A helical minibinder for an archaeal ferredoxin, edit by edit

The starting design is a 72-residue minibinder that lays three helices against its target, a ferredoxin from Archaea. All structures and outcomes here are computed predictions, untested by experiment.

Target: MDKKEIFSRIKGMKDAKSNHKISSADSTGSTKAKYRIRYERDLCIGVAACVMSSPKYWEMDGEGKAILKQGREVSPGIFEIEISEEDYEESFGAAKECPVNCIHIINLETGEEII

Starting design: SYEKIVKFILLLLRNGSKKERKARLKFYRKRLKDFKKLVKTTKDKKRRKIYKQNEEYVKVIIFISELYELAQ

Predicted structure:
């Protein structure tokens, strides 16, 4: 990850008009979801570790907390999205770097919470 | 871990404008209040421990941020 790109995304949270346009084919589509990202927003302390590790799936909102891009709120404050095998290592890195353990990854085949 | 906390907050401080650092400090002070309330009101012991750990992390973030501003 390029440090300049990461800080550009962080700085965008201060503008009145956030310009985090993630266009085109960021959607995973329907094929071969292997893992689930689970994000507990109420635990986020806003150090942007997730954005630095995985800008594909993470951005910062204007409040200072992380957004799981295209995540579904499955219960109050809990957001999820399914990802394919090719995105596993990046997403594992984001979860590992989070100092407050607000990001979890579940293996969809076994149901095991990997992190 | 405290090492990751320090790593990321120093990156944010060094690369932020004064206006950005001020806004983040305000955010962290709000987060501290949020976690203190969660520690007081959460009945589940496991969750309360998590909130308490996060409270301690935010205290360190605020301390480092305030020290950084004094050095400017």
């Amino acid at each position: 990850m390029d440090k300049k790109e990461i800080f550009s995304r962080i700085k965008g949270m201060k503008d009145a008009k956030s310009n985090h346009k993630i266009s085109s084919a960021d959607s995973t589509g329907s094929t071969k979801a292997k893992y689930r990202i689970r994000y507990e927003r109420d635990l986020c302390i806003g150090v942007a570790a997730c954005v630095m590790s995985s800008p594909k799936y993470w951005e910062m909102d204007g409040e200072g907390k992380a957004i799981l891009k295209q995540g579904r709120e499955v219960s109050p404050g809990i957001f999820e999205i399914e990802i394919s095998e090719e995105d596993y290592e990046e997403s594992f890195g984001a979860a590992k770097e989070c100092p407050v353990n607000c990001i979890h990854i579940i293996n969809l085949e076994t149901g095991e919470e990997i992190i | 871990s405290y090492e990751k906390i320090v790593k990321f907050i120093l990156l944010l401080l060094r690369n932020g404008s004064k206006k950005e650092r001020k806004a983040r400090l305000k955010f962290y002070r709000k987060r501290l209040k949020d976690f203190k309330k969660l520690v007081k009101t959460t009945k589940d012991k496991k969750r309360r421990k998590i909130y308490k750990q996060n409270e301690e992390y935010v205290k360190v973030i605020i301390f480092i941020s305030e020290l950084y501003e004094l050095a400017q």

The binder's first helix lies across the target's F7, V47, M52 and E97. Its second and third helices meet the target loop that carries C44 and I45, along with neighboring L43, and reach toward the target's K65 and V100, respectively. Each candidate is made from, and compared with, the best design so far, called the template. Edits always refer to binder positions.

What happens with N15S and R31K together? Binder N15 touches the target's F7, while binder R31 hydrogen bonds to the backbone of target D42 and C44 and lies against target K65. The candidate is a poorer predicted binder, and the template stays. S15 has no lasting contact, and K31 sits near the like charge of K65 without the hydrogen bonds. Lysine lacks arginine's broad array of donors, which may matter here, but either edit could be responsible.

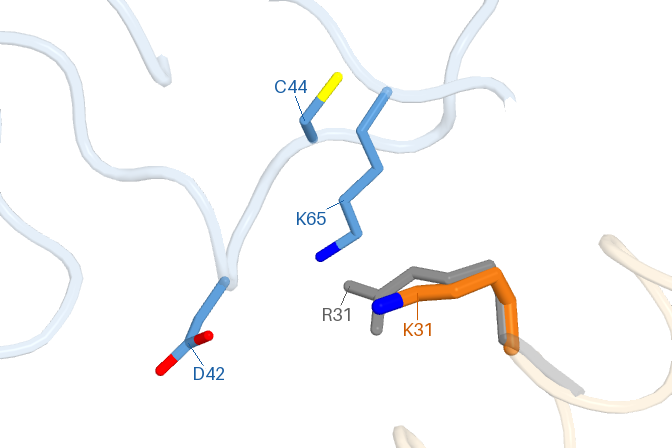
R31K near target D42, C44 and K65, with the old binder laid onto the new pose; in the close-ups the old side chain is gray, the new one orange and target residues blue. Dashes in these pictures mark polar contacts in a single prediction; the discussion ignores those that don't recur across predictions.

How does N54Y fare? Binder N54, on the third helix, hydrogen bonds to the backbone of target L43 and touches target V100. The edit is predicted to impair binding and is dropped. Y54 touches both residues, but its hydrogen bond goes to the V100 backbone instead, and binder F27 and I50 lose contacts. A short amide probably fits beside this loop better than a long ring.

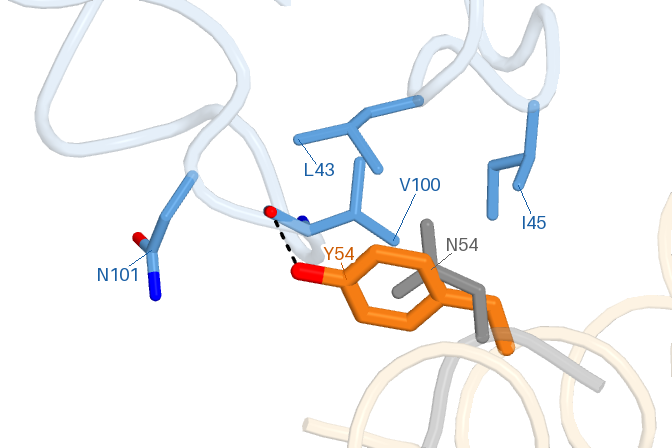
N54Y with target L43, I45, V100 and N101.

What does F35Y do? Binder F35, on the second helix, rests against the target's L43 and I45. The edit is predicted to boost binding greatly, and this candidate becomes the template. Y35 stays against I45 and hydrogen bonds to the backbone of target D42, which binder R31 relinquishes; R31 now bonds to the backbone of target I45 and E63. The likely advantage is that tyrosine keeps a ring against the nonpolar surface while its hydroxyl satisfies an exposed backbone group.

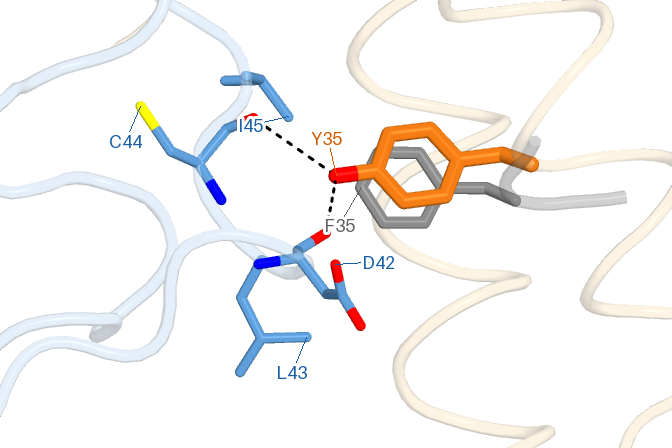
F35Y with target D42, L43, C44 and I45.

What follows from E20D? In the new template, binder E20, on the second helix, has no persistent partner on the target. Predicted binding is essentially unchanged, so the edit is not kept. D20 forms a salt bridge with target K11. An exposed ion pair may gain little over leaving both charges in water.

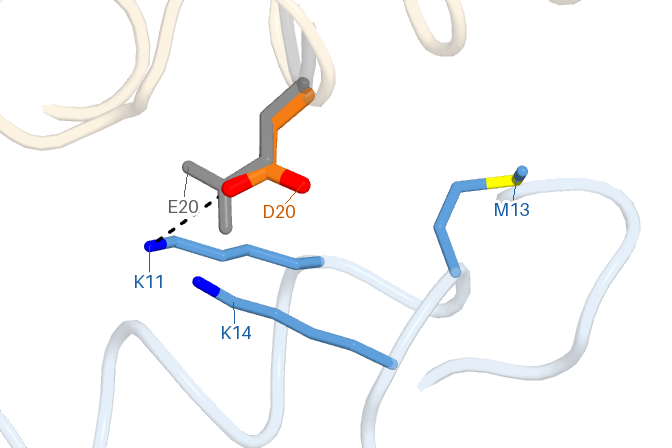
E20D with target K11, M13 and K14.

What is the effect of N54W? Binder N54 still bonds to the target's L43 backbone, and touches target I45 and V100. The predicted effect is strongly negative, and the template stands. W54 retains only V100, and the whole binder shifts, losing the hydrogen bond from its K4 to the target's K96 backbone. Like tyrosine, tryptophan gives up the L43 bond, and its bulk probably forces the rearrangement.

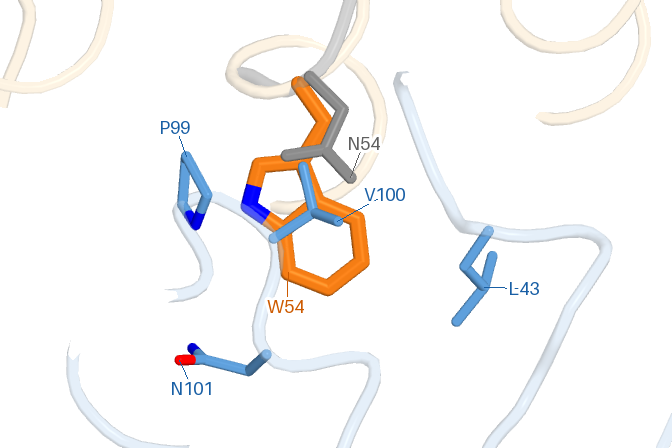
N54W near target L43, P99, V100 and N101, with the old binder laid onto the new pose.

Where does I61H lead? Binder I61, on the third helix, leans on the target's I45. This candidate is predicted to bind much worse and is set aside. H61 touches target I45 and V47, but binder F8 loses target E97 and binder L12 loses target M52. A polar ring may be a poor partner for these aliphatic side chains, and its shape may disturb the seating of the first helix.

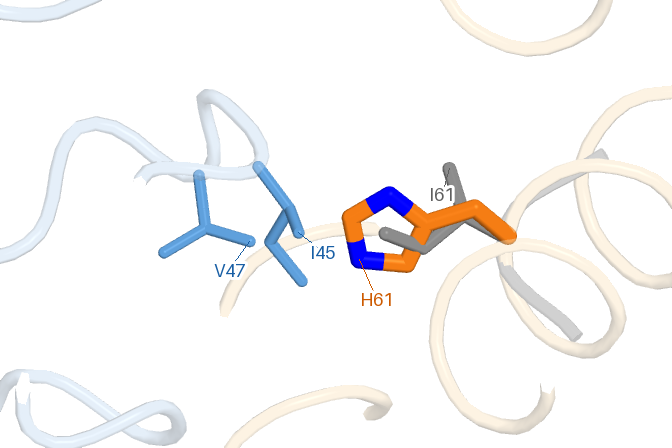
I61H with target I45 and V47.

And I61F, which replaces that same isoleucine against target I45? It is predicted to diminish binding, so I61 stays. F61 finds no steady hold on the target, and the same first-helix contacts disappear, although binder Y28 now reaches I45. Since phenylalanine is nonpolar, polarity cannot be the whole explanation at this position. The site seems to prefer isoleucine's shape to a flat ring.

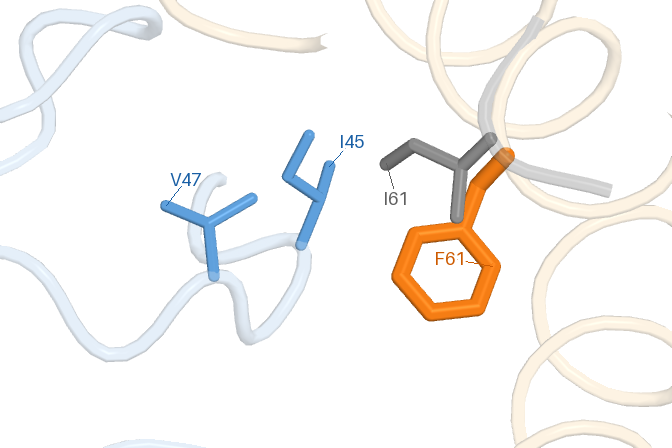
I61F with target I45 and V47.

What comes of pairing F8Y with R31K? Binder F8, on the first helix, nestles among target V47, A49, M52 and E97. Binder R31 bonds to the backbone of target I45 and E63 and lies along I45 and K65. The pair is a far poorer predicted binder, and neither edit is kept. Y8 preserves the ring's contacts and adds a hydrogen bond to E97, whereas K31 is again left with only a like charge nearby. That makes R31K the likelier cause, though it has not been tried alone.

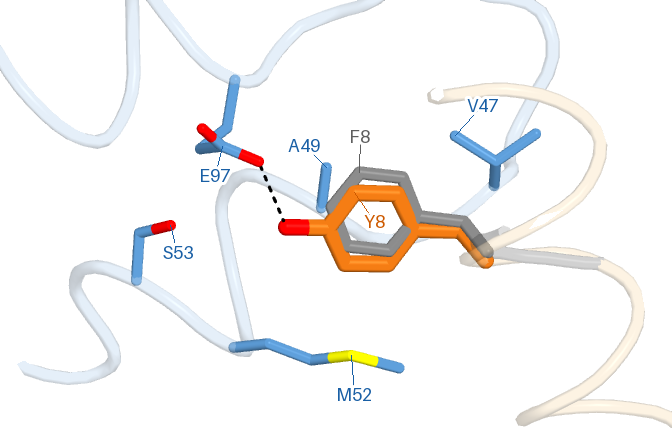
F8Y with target V47, A49, M52, S53 and E97.

How does Y57M compare? Binder Y57, on the third helix, covers target I45 and V100. The predicted effect is negative, and the template is retained. M57 touches the same residues, so the contacts do not explain the difference. Perhaps a rigid ring covers this surface better than a flexible chain.

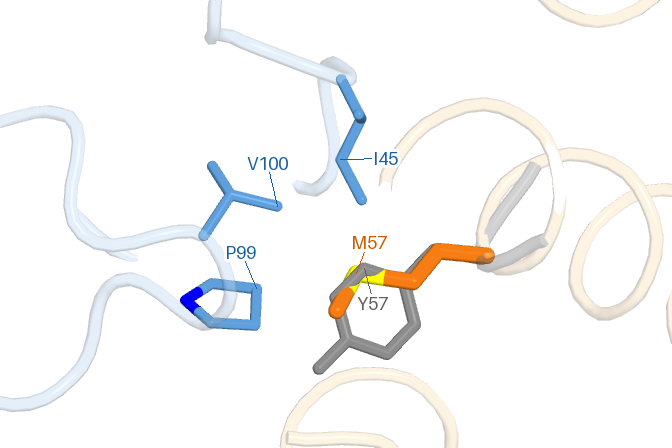
Y57M with target I45, P99 and V100.

What do L12Y and Y51V do together? Binder L12, on the first helix, sits against target V47 and M52, and binder Y51, on the third, against target L43. They are predicted to impair binding severely and are discarded. Y12 only grazes target F7, and V51 scarcely reaches L43. Tyrosine may be too large for the first site and valine too short for the second, but their shares cannot be separated.

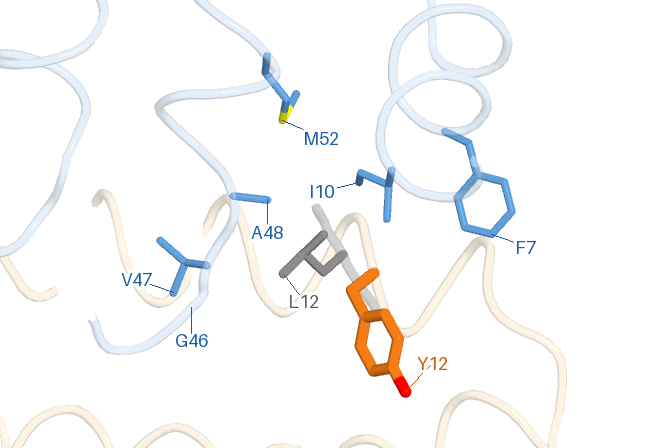
L12Y with target F7, I10, G46, V47, A48 and M52.

What about L12K with E20D? Binder L12 contacts target V47 and M52, while binder E20 has no regular partner. The candidate is predicted to bind far worse, leaving the template in place. No reliable bound arrangement emerges, so new contacts cannot be described. Because E20D alone made little difference on this template, L12K is the probable cause, plausibly because it brings a charge into a hydrophobic patch.

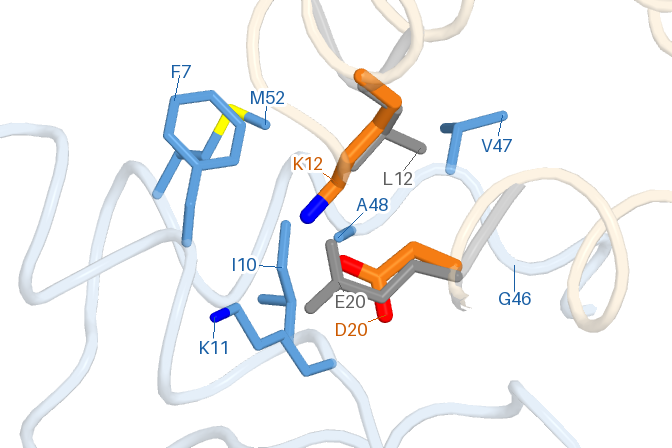
L12K and E20D laid onto the earlier design's pose, with target F7, I10, K11, V47 and M52 among the residues drawn.

What results from F8D? The binder's F8 ring touches target V47, A49, M52 and E97. Predicted binding stays about level, and the edit is not adopted. D8 keeps only V47, while binder K4 trades its bond to the target's K96 backbone for a backbone bond and a salt bridge with E97. That may compensate, but the contacts do not fully explain why so drastic an edit is tolerated.

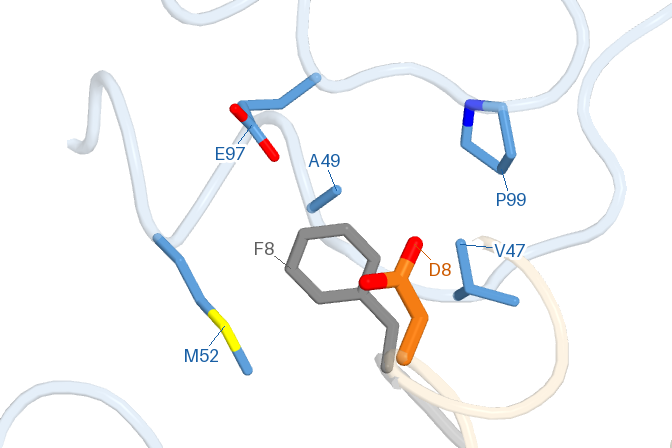
F8D with target V47, A49, M52, E97 and P99.

How do L11F and R47S fare together? Binder L11, on the first helix, touches target M52. Binder R47, on the third, forms a salt bridge with target E40 and lies against target L43. The predicted effect is heavily negative, so neither is carried forward. F11 keeps M52 and reaches target K3 and I6, while S47 loses touch with the target. Losing arginine's charge and reach is a plausible cause, though the larger ring could also contribute.

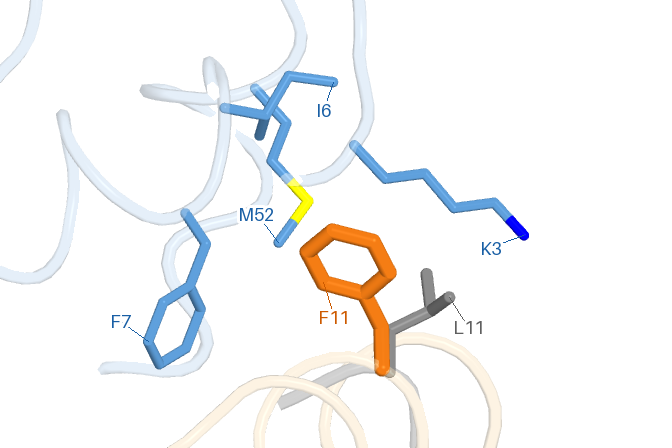
L11F with target K3, I6, F7 and M52.

What does L11T do to the design, given binder L11's contact with target M52? It makes no appreciable difference to predicted binding, and the template stays. T11 still touches M52, suggesting that a smaller, partly polar side chain is enough to maintain this contact.

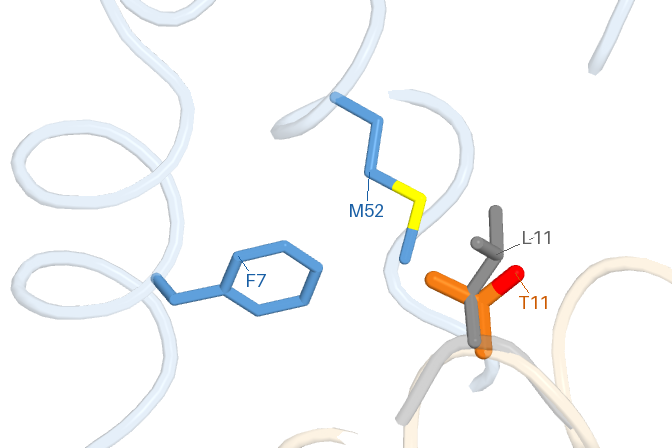
L11T with target F7 and M52.

What happens with Y51F and N54V? Binder Y51 rests on target L43, and binder N54 bonds to that residue's backbone while touching target I45 and V100. The pair is predicted to diminish binding sharply and is dropped. F51 keeps L43, but V54 touches only V100, and its side chain cannot form hydrogen bonds. The L43 bond has vanished with every replacement of N54, which points to that edit, although Y51F is not tested separately.

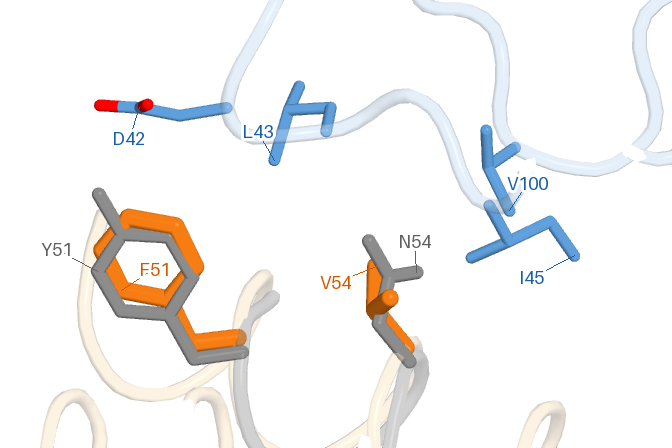
N54V and Y51F with target D42, L43, I45 and V100.

What is the effect of F8Y with L11I? Binder F8 lies among target V47, A49, M52 and E97, and binder L11 meets M52. The candidate is a better predicted binder and becomes the template, with both edits. Y8 keeps those neighbors and hydrogen bonds to E97, while I11 touches target F7 as well as M52. Either addition could help, and neither is isolated. The result also supports the suspicion that R31K drove the earlier loss when paired with F8Y.

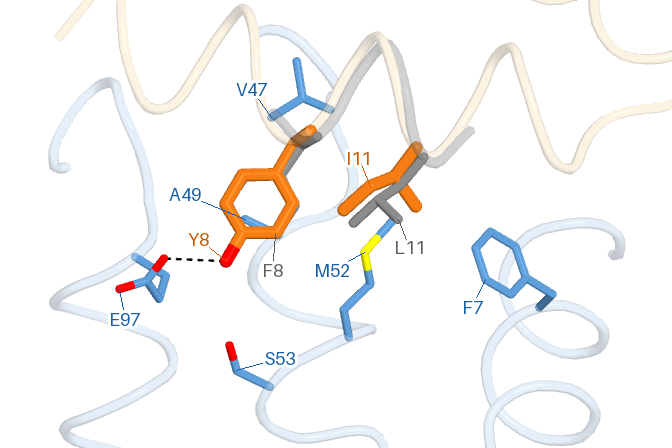
F8Y and L11I with target F7, V47, A49, M52, S53 and E97.

What do L12I and R24Y bring? Binder L12 now touches target F7, I10, V47 and M52, and binder R24, on the second helix, touches target M13. The candidate is predicted to bind worse, and the template holds. The binder's I12 retains only V47, and its Y24 contacts F7 instead of M13. Isoleucine branches closer to the backbone and may not span the patch as leucine does, but R24Y may share the responsibility.

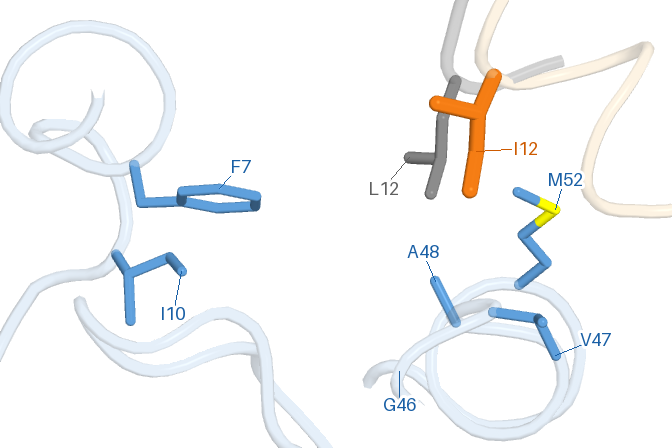
L12I with target F7, I10, G46, V47, A48 and M52.

The best design overall carries F35Y, F8Y and L11I. It is a far better predicted binder than the start, and its interface is modelled with confidence.

Final design: SYEKIVKYILILLRNGSKKERKARLKFYRKRLKDYKKLVKTTKDKKRRKIYKQNEEYVKVIIFISELYELAQ

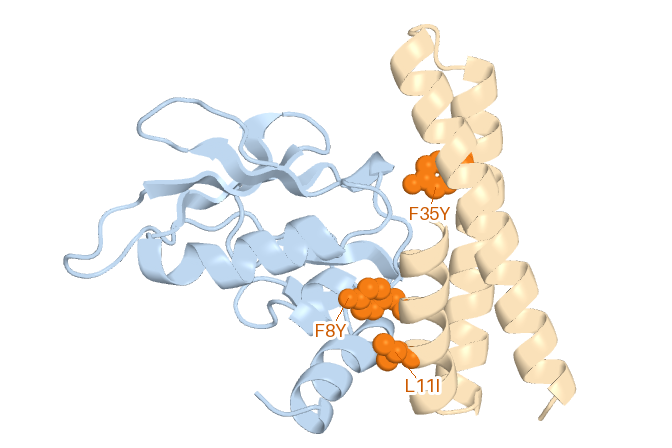
The whole final complex, with the target pale blue, the binder pale orange and the side chains that differ from the start as orange spheres.

The predictions favor a binder that covers the target's L43, I45 and V100 while hydrogen bonding to the exposed backbone around them. Tyrosine at binder position 35 has the clearest support, pairing a ring against target I45 with a bond to target D42. Binder N54 supplies a compact amide for the L43 backbone, and binder R31 supplies donors for the backbone of target I45, E63 and G64. Isoleucine at binder 61 and tyrosine at 57 are preferred to the alternatives tried. The evidence for R31, for Y51 against target L43 and for R47 opposite target E40 comes only from paired edits.

On the first helix, the predictions favor leucine at binder 12 for the hydrophobic patch of target F7, I10, V47 and M52. Tyrosine at 8 and isoleucine at 11 are favored as a pair, though both positions tolerate a smaller polar residue. They disfavor bulky rings at binder 54 and 61 and, probably, a charge at 12 or lysine at 31. An added salt bridge from binder 20 brings no clear predicted gain.